A binder for this site on glucosamine 6-phosphate N-acetyltransferase from Rhabditomorpha faced a mixed chemical problem. An exposed strand offered backbone hydrogen bonds, a neighboring helix offered small nonpolar side chains, and arginines and lysines lay around both. Covering such a surface means displacing water without leaving polar groups unpartnered. Every structure and outcome described here was computed by a model, and none was measured experimentally.

Target sequence: MPLLQPHVESILKSAGSSGKSLFDASVLTSEVLGNVPEGLAVRPLHIADFDKGYLDLLSQLTTVGPVTREQFNERFLVMQHTQPTAYYVVVIEDESSQKVVGSATLVIEWKFIHSASCRGRVEDVVIDANMRGKKLGALLNRILVALAKNIGGFLKLL

Starting minibinder sequence: ENDLPKIRQEFEKDEDGKFRIYVTVTFDGKTYKGSADDDEDEAILYLDDGNRARVDFDSDNDFPEIRFFKGDDDDDDDADEVFTEVQYV

Co-folded model of the target and the binder:
Amino acid sequence: MPLLQPHVESILKSAGSSGKSLFDASVLTSEVLGNVPEGLAVRPLHIADFDKGYLDLLSQLTTVGPVTREQFNERFLVMQHTQPTAYYVVVIEDESSQKVVGSATLVIEWKFIHSASCRGRVEDVVIDANMRGKKLGALLNRILVALAKNIGGFLKLL
Amino acid sequence: ENDLPKIRQEFEKDEDGKFRIYVTVTFDGKTYKGSADDDEDEAILYLDDGNRARVDFDSDNDFPEIRFFKGDDDDDDDADEVFTEVQYV
Repeated sequence: MPLLQPHVESILKSAGSSGKSLFDASVLTSEVLGNVPEGLAVRPLHIADFDKGYLDLLSQLTTVGPVTREQFNERFLVMQHTQPTAYYVVVIEDESSQKVVGSATLVIEWKFIHSASCRGRVEDVVIDANMRGKKLGALLNRILVALAKNIGGFLKLL
Repeated sequence: ENDLPKIRQEFEKDEDGKFRIYVTVTFDGKTYKGSADDDEDEAILYLDDGNRARVDFDSDNDFPEIRFFKGDDDDDDDADEVFTEVQYV
């Protein structure tokens, strides 16, 4: 039985995605993604990624500690429901293993300074040890740069 | 010892509205700062005393590669230290 309360499900529905994706996948256009190596998929973090080794991947970066599915789901929903969208966790899934093998986070900080601008920040970059040496870190970096540029392009005074 | 360089990579529009990549690296108590255009694969960072670091975002490594230099020498063969792993902050 899901642990989510009806209020949380309502918030997921109003966020506009299928509820499975941390952010609207349509922002990862073919132009933003560029050439993705065959056999890999680059996409938003999915709520089901708890079951695809996401936390194990993050443990290669730093201490994760014990995180239950319920804690993961709650944090996912907090990030998903932040408006305007401020958390872009982008992952690489290996299609053959169906495991998450790479991750990088773009955080958007909305500001009053610099004419009400925003600032993007890169966090939590990790590539699975068995997938290293394939320029996947460079791939994620280029994608986050392109994504941040497009998000900044939506900053209109009116 | 066990200290990795700490990198902060930020994206912001400059005063002319141009998208830029701002990079700050802290290592051994020293802070290097610089910026790059979105189509550049690397950034040159400066310490207040003229020492430099170079951050390469397009390396074969799974992290940006950081090279530290003394003075204004930034030739790869003359780097004092090279790191292929960093901590984002």

The binder had 89 residues, so higher numbers belong to the target, and the rest to the binder unless marked otherwise. In the starting model, Q9 and F11 in the binder's first strand paired with the backbone of target V122 and G120. F19, I21, D38 and F57 met the helix bearing N141 to K149, while D58, D60 and D62 lay along the loop bearing R132 and K135. Each variant was made from, and compared with, the best design up to that point, called the template.

## Variant 1

Q9S, E10L, E12M and F57W together were computed to be unfavorable. Serine kept the backbone pairing with V122 but lost the hydrogen bond to N141. Leucine and methionine still rested on R119 without the glutamates' salt bridges, and tryptophan only grazed N141, where phenylalanine had packed. The loss of polar partners plausibly mattered, though no single mutation could be blamed.

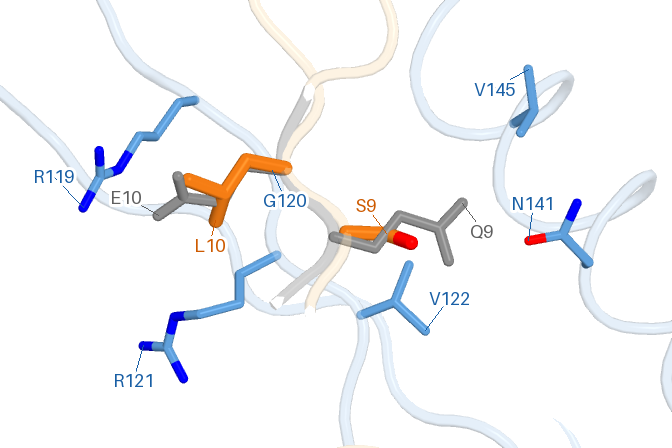
Q9S and E10L near target R119, R121, V122 and N141, with old side chains gray, new ones orange and target residues blue. Each close-up shows one of several predicted models, with close polar atoms joined by dashes; the text follows the consensus of the predictions, so the two can differ.

## Variant 2

With R8F and D38E, the modelled interaction got weaker. Phenylalanine lay against R121, removing a close approach of positive charges, and the longer acid at loop position 38 kept the salt bridge to K149. The cost may have arisen elsewhere, since F57 left N141 and D58 lost its salt bridge to K135.

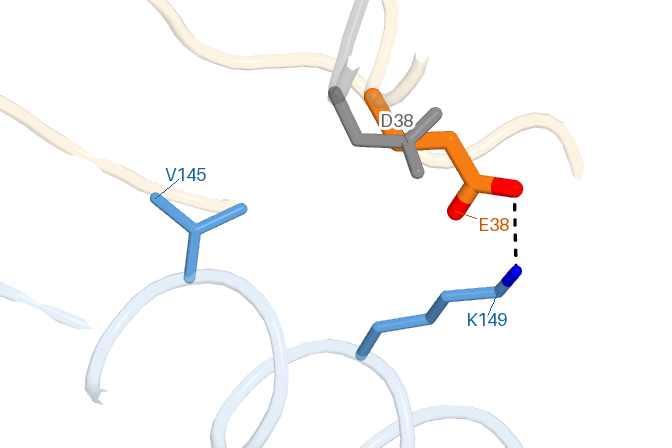
D38E beside target V145 and K149.

## Variant 3

I7L and D60P were predicted to stabilize the complex, and both entered the template. Position 7, in the first strand, had no lasting target contact in either form. Proline gave up the salt bridge from D60 to K135 and only brushed G133 and K135. The contacts did not explain the gain, although proline may have restricted the loop to a useful shape.

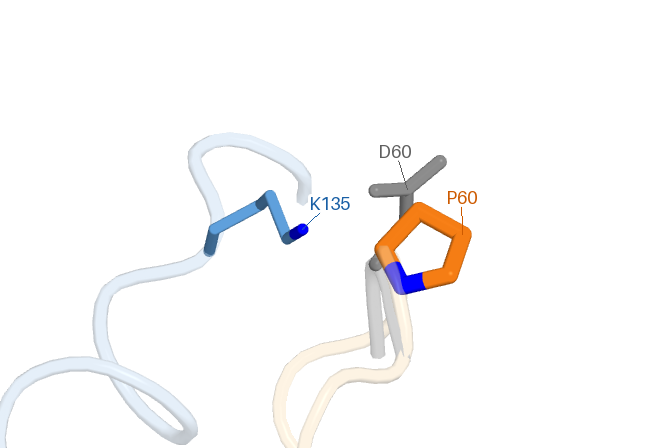
D60P beside target K135.

## Variant 4

E12G and N61S strengthened the modelled interaction and were carried forward. Glycine surrendered hydrogen bonds to H114 and S117 and a salt bridge to R119, making only light contact with F154, L155 and L157. Loop position 61 remained unengaged. However, binder K13 now met F154 and Y22 met L157, suggesting that removing the glutamate side chain let this stretch of the target approach.

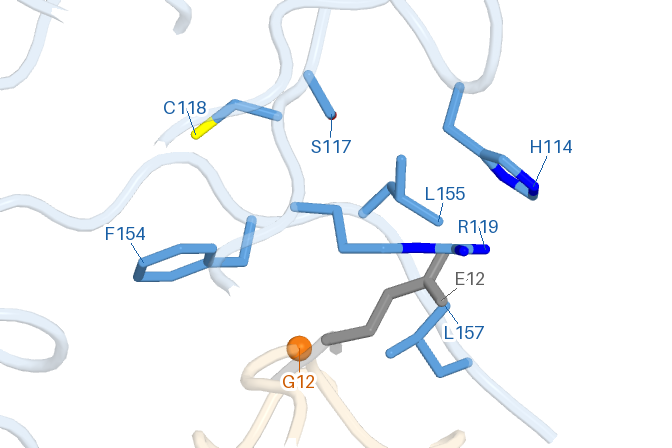
E12G among target H114, S117, R119, F154, L155 and L157.

## Variant 5

I66V and K70E were computed to be roughly neutral, so the template was retained. Neither position, in the sixth strand and a loop respectively, held a steady target contact before or after. K13 lost its packing on F154 without evident cost.

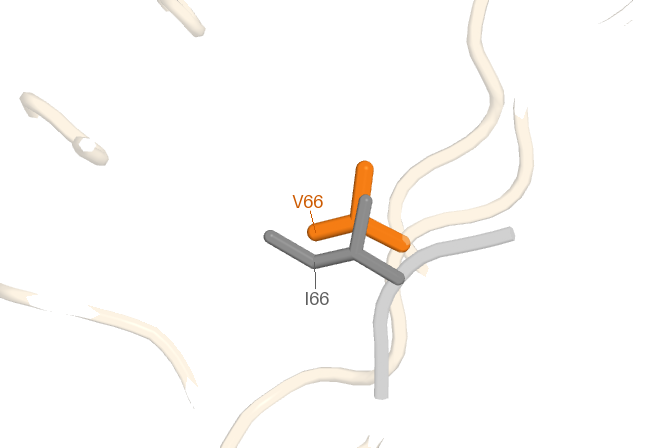
I66V, with no target residue near enough to draw.

## Variant 6

R8E, F11V, E15W and F63M were predicted to destabilize the complex severely. F11 had reached between strand and helix to L106, G120, V122, V145, A148 and F154. Valine kept the backbone bond to G120 but packed only against V145 and A148. E8 and W15 found no steady partner, while M63 met V126. An underfilled hydrophobic pocket was a likely cause, though the accompanying mutations prevented a firm assignment.

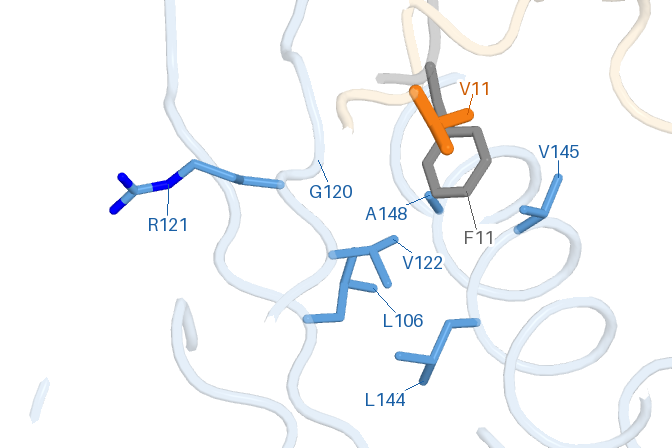
F11V amid target L106, G120, V122, V145 and A148.

## Variant 7

After E10L and Y88I, the modelled interaction was much weaker. Leucine lay along R119 and R121 but could not replace the salt bridge to R119. Isoleucine, near the binder's C terminus, kept V125 and lost the tyrosine's contact with V122. Either the missing charge or the missing ring could have been responsible.

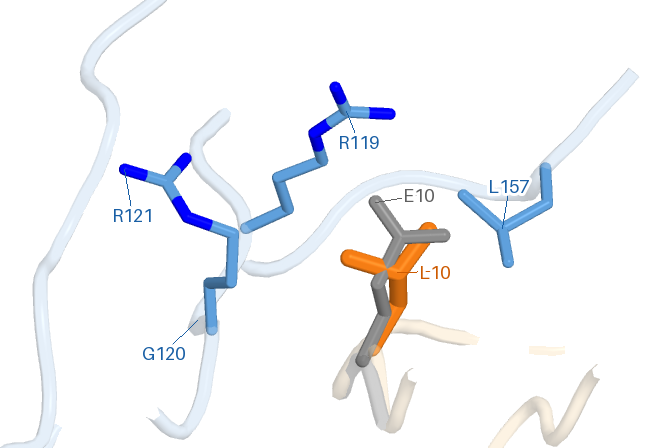
E10L beside target R119, R121 and L157.

## Variant 8

D14Y with F19L was computed to be strongly unfavorable. In the second strand, F19 had covered A148, K149 and F154, whereas leucine reached only K149. Tyrosine also settled on K149, replacing the aspartate's faint contact with K156, and D58 lost its bonds to K135. Reduced coverage of the helix may have contributed.

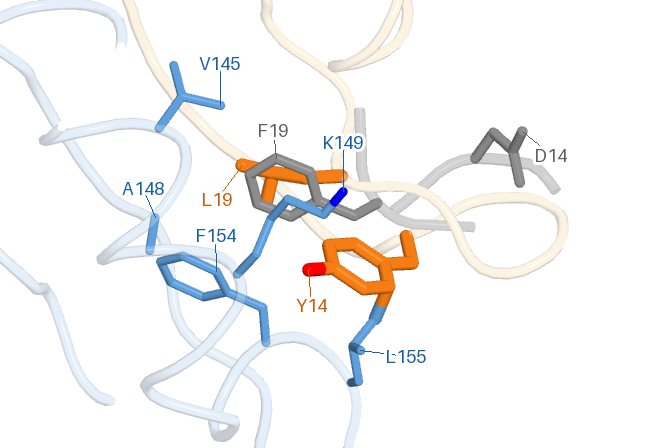
F19L and D14Y near target A148, K149 and F154.

## Variant 9

K13F, T26E, A53V and Y88F weakened the modelled interaction. K13 had packed against F154 and paired its backbone with L155 and L157, whereas phenylalanine instead lay on G152 and K156. F88 preserved the contacts with V122 and V125, and positions 26 and 53 stayed off the interface. Lost backbone pairing was the most visible candidate for the decline.

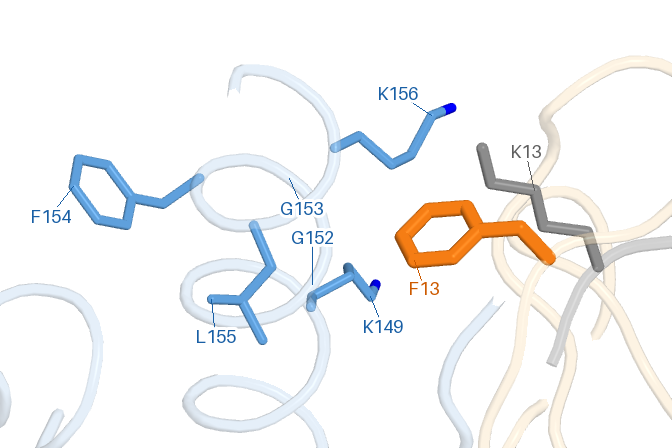
K13F near target G152, F154, L155 and K156.

## Variant 10

R8L and F57Q were predicted to destabilize the complex greatly. Leucine packed against R121 and removed a positive charge from beside R119 and R121, while glutamine exchanged the ring's packing on N141 for a hydrogen bond. Both looked reasonable locally. The ring may have been worth more than a bond competing with water, and D58 also lost its backbone hydrogen bond to K135.

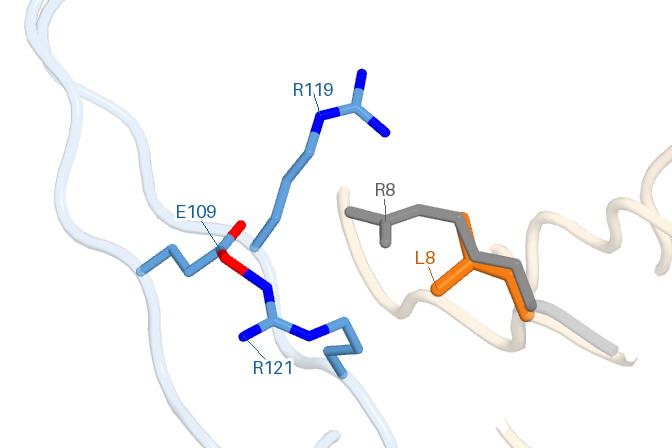
R8L near target E109, R119 and R121.

## Variant 11

D58Q and D62R left the modelled interaction essentially unchanged and were not adopted. Salt bridges to K135 and R132 disappeared, and R62 lay against R132 despite their like charges. Meanwhile P60 gained a backbone hydrogen bond with G133, and F63 met V125. The loop apparently could compensate for losing these acids.

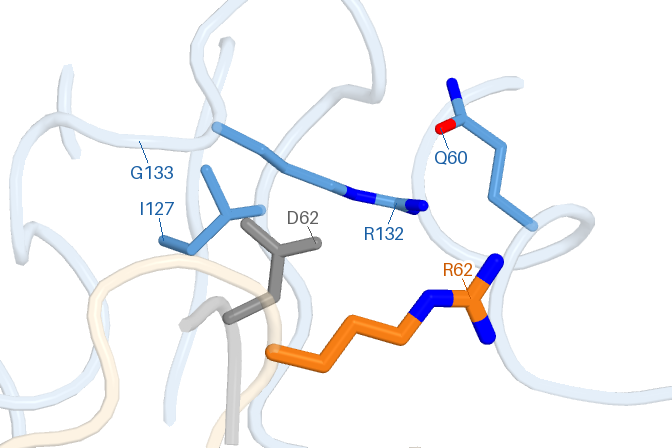
D62R near target Q60, I127, R132 and G133.

## Variant 12

For F19Y and F57W, the computed effect was highly unfavorable. Tyrosine retained K149 but lost A148 and F154, while tryptophan remained against N141. F11 also lost its packing on G120. The added hydroxyl may have displaced ring 19 from its nonpolar seat, although the bulkier residue 57 could have shared responsibility.

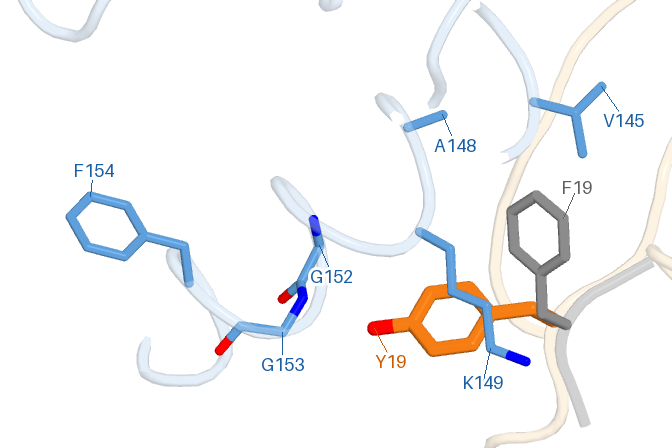
F19Y beside target A148, K149 and F154.

## Variant 13

R8S, E10D, F57V and P60D made the modelled interaction far weaker. Aspartate 10 kept the salt bridge to R119 but no longer packed along it, and neither S8 nor V57 held a steady contact. The restored D60 paired with K135 as D58 lost its own bonds to that lysine. Charge pairing seemingly could not offset the surface lost with shorter side chains.

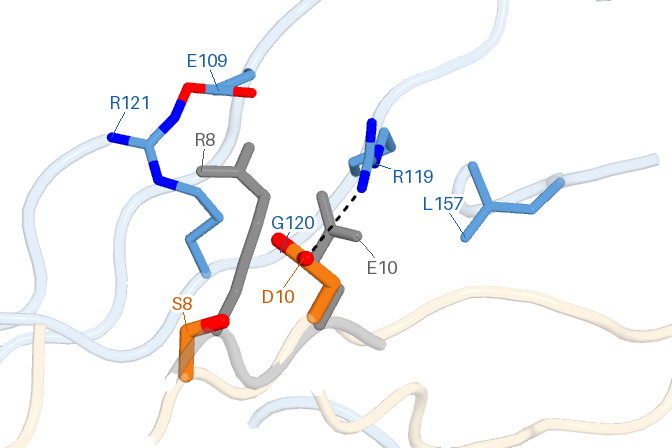
E10D and R8S near target E109, R119 and R121.

## Variant 14

E10P, D14M, D58E and Y88M were computed to be very unfavorable. The binder could not be placed reliably, so the fate of the template's contacts with R119, K135, V122 and V125 was unknown. Proline lacks an amide hydrogen and fits strands poorly, so it may have distorted the pairing segment between Q9 and F11.

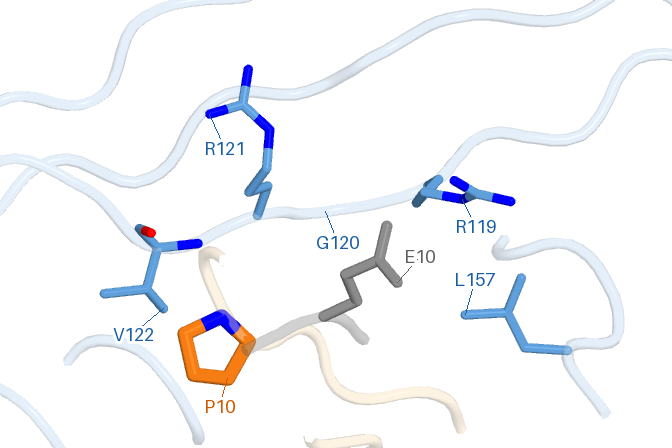
E10P near target R119 to V122, with the variant laid onto the template's pose.

## Variant 15

A43V, L47A, D80V and E81A were predicted to stabilize the complex and joined the template. None of these positions, in the fourth and seventh strands, steadily touched the target before or after. Elsewhere, D62 gained a hydrogen bond to the G137 backbone and K13 left F154. The benefit was presumably indirect, perhaps reflecting valine's preference for strands or less crowding of negative charge.

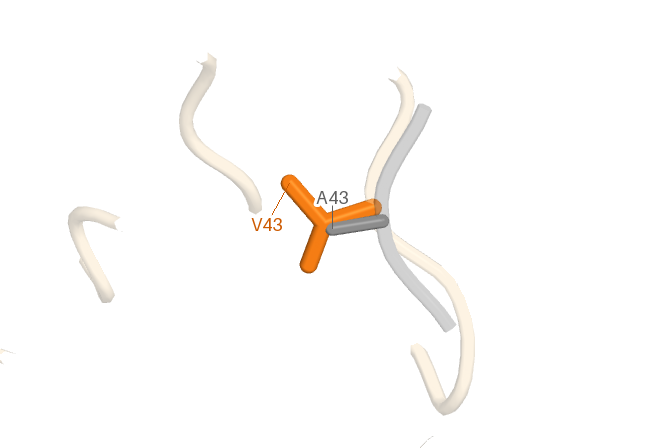
A43V, with no target residue within drawing distance.

## Variant 16

With F11I and G12N, the modelled interaction weakened sharply. Isoleucine kept the backbone bond to G120 and touched V122, V145 and A148, but lost the ring's packing on L106, G120 and L144. Asparagine added contact with R119 where glycine had no steady partner. As with valine earlier, a branched aliphatic residue probably filled the pocket incompletely.

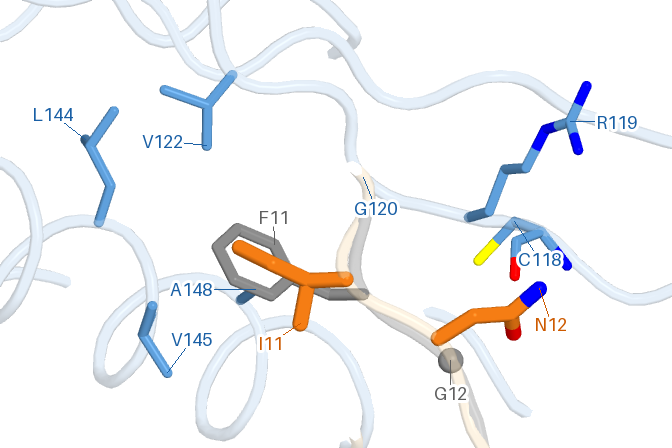
F11I and G12N near target R119, V122, L144, V145 and A148.

## Variant 17

The combination of R8Y, G12E, K13Y and Y22M was computed to be unfavorable. Y8 stayed against R121 but lost the salt bridge to E109 that arginine made in this template. E12 regained its bridge to R119, Y13 engaged K149, G152, G153 and K156 where lysine had made only glancing contacts, and M22 skimmed R119. These additions may have been outweighed, since F11 also lost L144 and D62 lost G137.

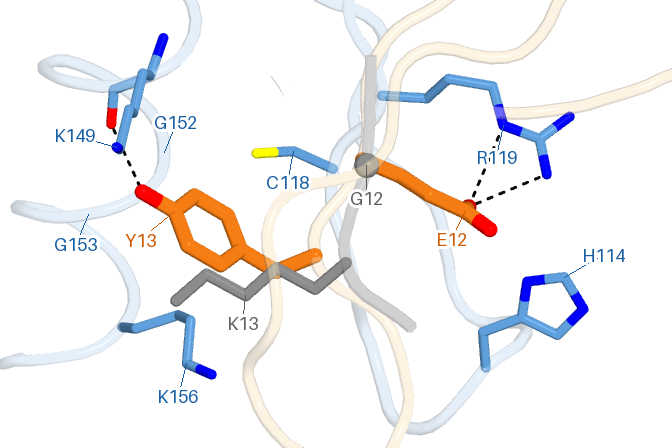
K13Y and G12E near target R119, K149, G152 and K156.

## Variant 18

F19Y and V89D were predicted to destabilize the complex markedly. Tyrosine again left A148, this time lying on K149 and G152 and hydrogen bonding to the G153 backbone. Terminal residue 89 touched the target only lightly in either form, and D62 lost its bonds to L136 and G137. The recurrence strengthened the case against a hydroxyl at position 19, without isolating it.

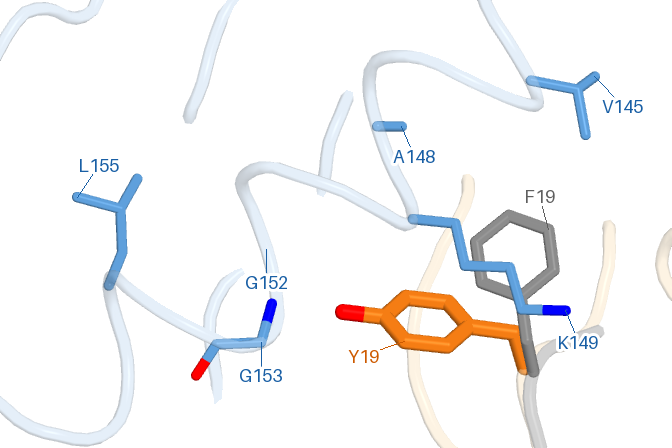
F19Y beside target A148, K149, G152 and G153.

## The resulting design

Variant 15 was the best design overall. It carried I7L, E12G, A43V, L47A, D60P, N61S, D80V and E81A, and its confidently modelled interface was predicted to be far more favorable than that of the starting design.

Final sequence: ENDLPKLRQEFGKDEDGKFRIYVTVTFDGKTYKGSADDDEDEVILYADDGNRARVDFDSPSDFPEIRFFKGDDDDDDDAVAVFTEVQYV

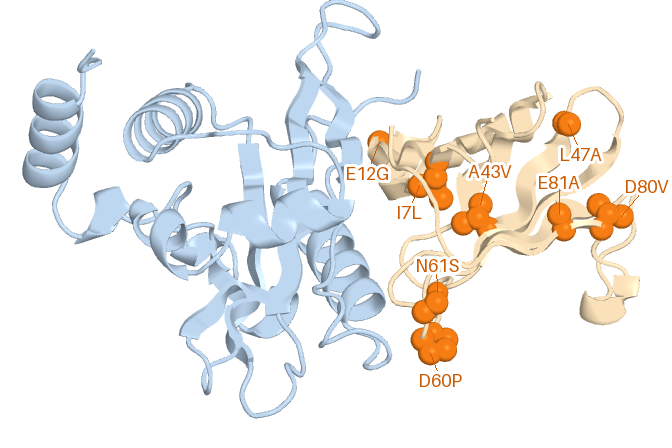
The final complex, with the target pale blue, the binder pale orange and side chains that differ from the start as orange spheres.

## What the predictions favored

The predictions favored a binder strand paired with target G120 and V122, carrying glutamine at 9 to reach N141, glutamate at 10 to pair with and lie along R119, and phenylalanine at 11 to fill the pocket between strand and helix. Around it they favored phenylalanine at 19 over A148 and K149, phenylalanine at 57 against N141, and an aromatic ring at 88 across V122 and V125. I21 supplied nonpolar contact with V145, while R8 and D38 paired with E109 and K149. The acids at 58 and 62 engaged the target's basic loop but could be replaced together at little computed cost.

Designs fared worse when they included smaller aliphatic residues at 11, leucine or tyrosine at 19, or any tested replacement of R8, E10 or F57. Because mutations always came in groups, these assignments remained inferences. The predicted gains came with the central contacts left intact and their surroundings altered, including glycine at 12, proline at 60 and strand residues away from the interface.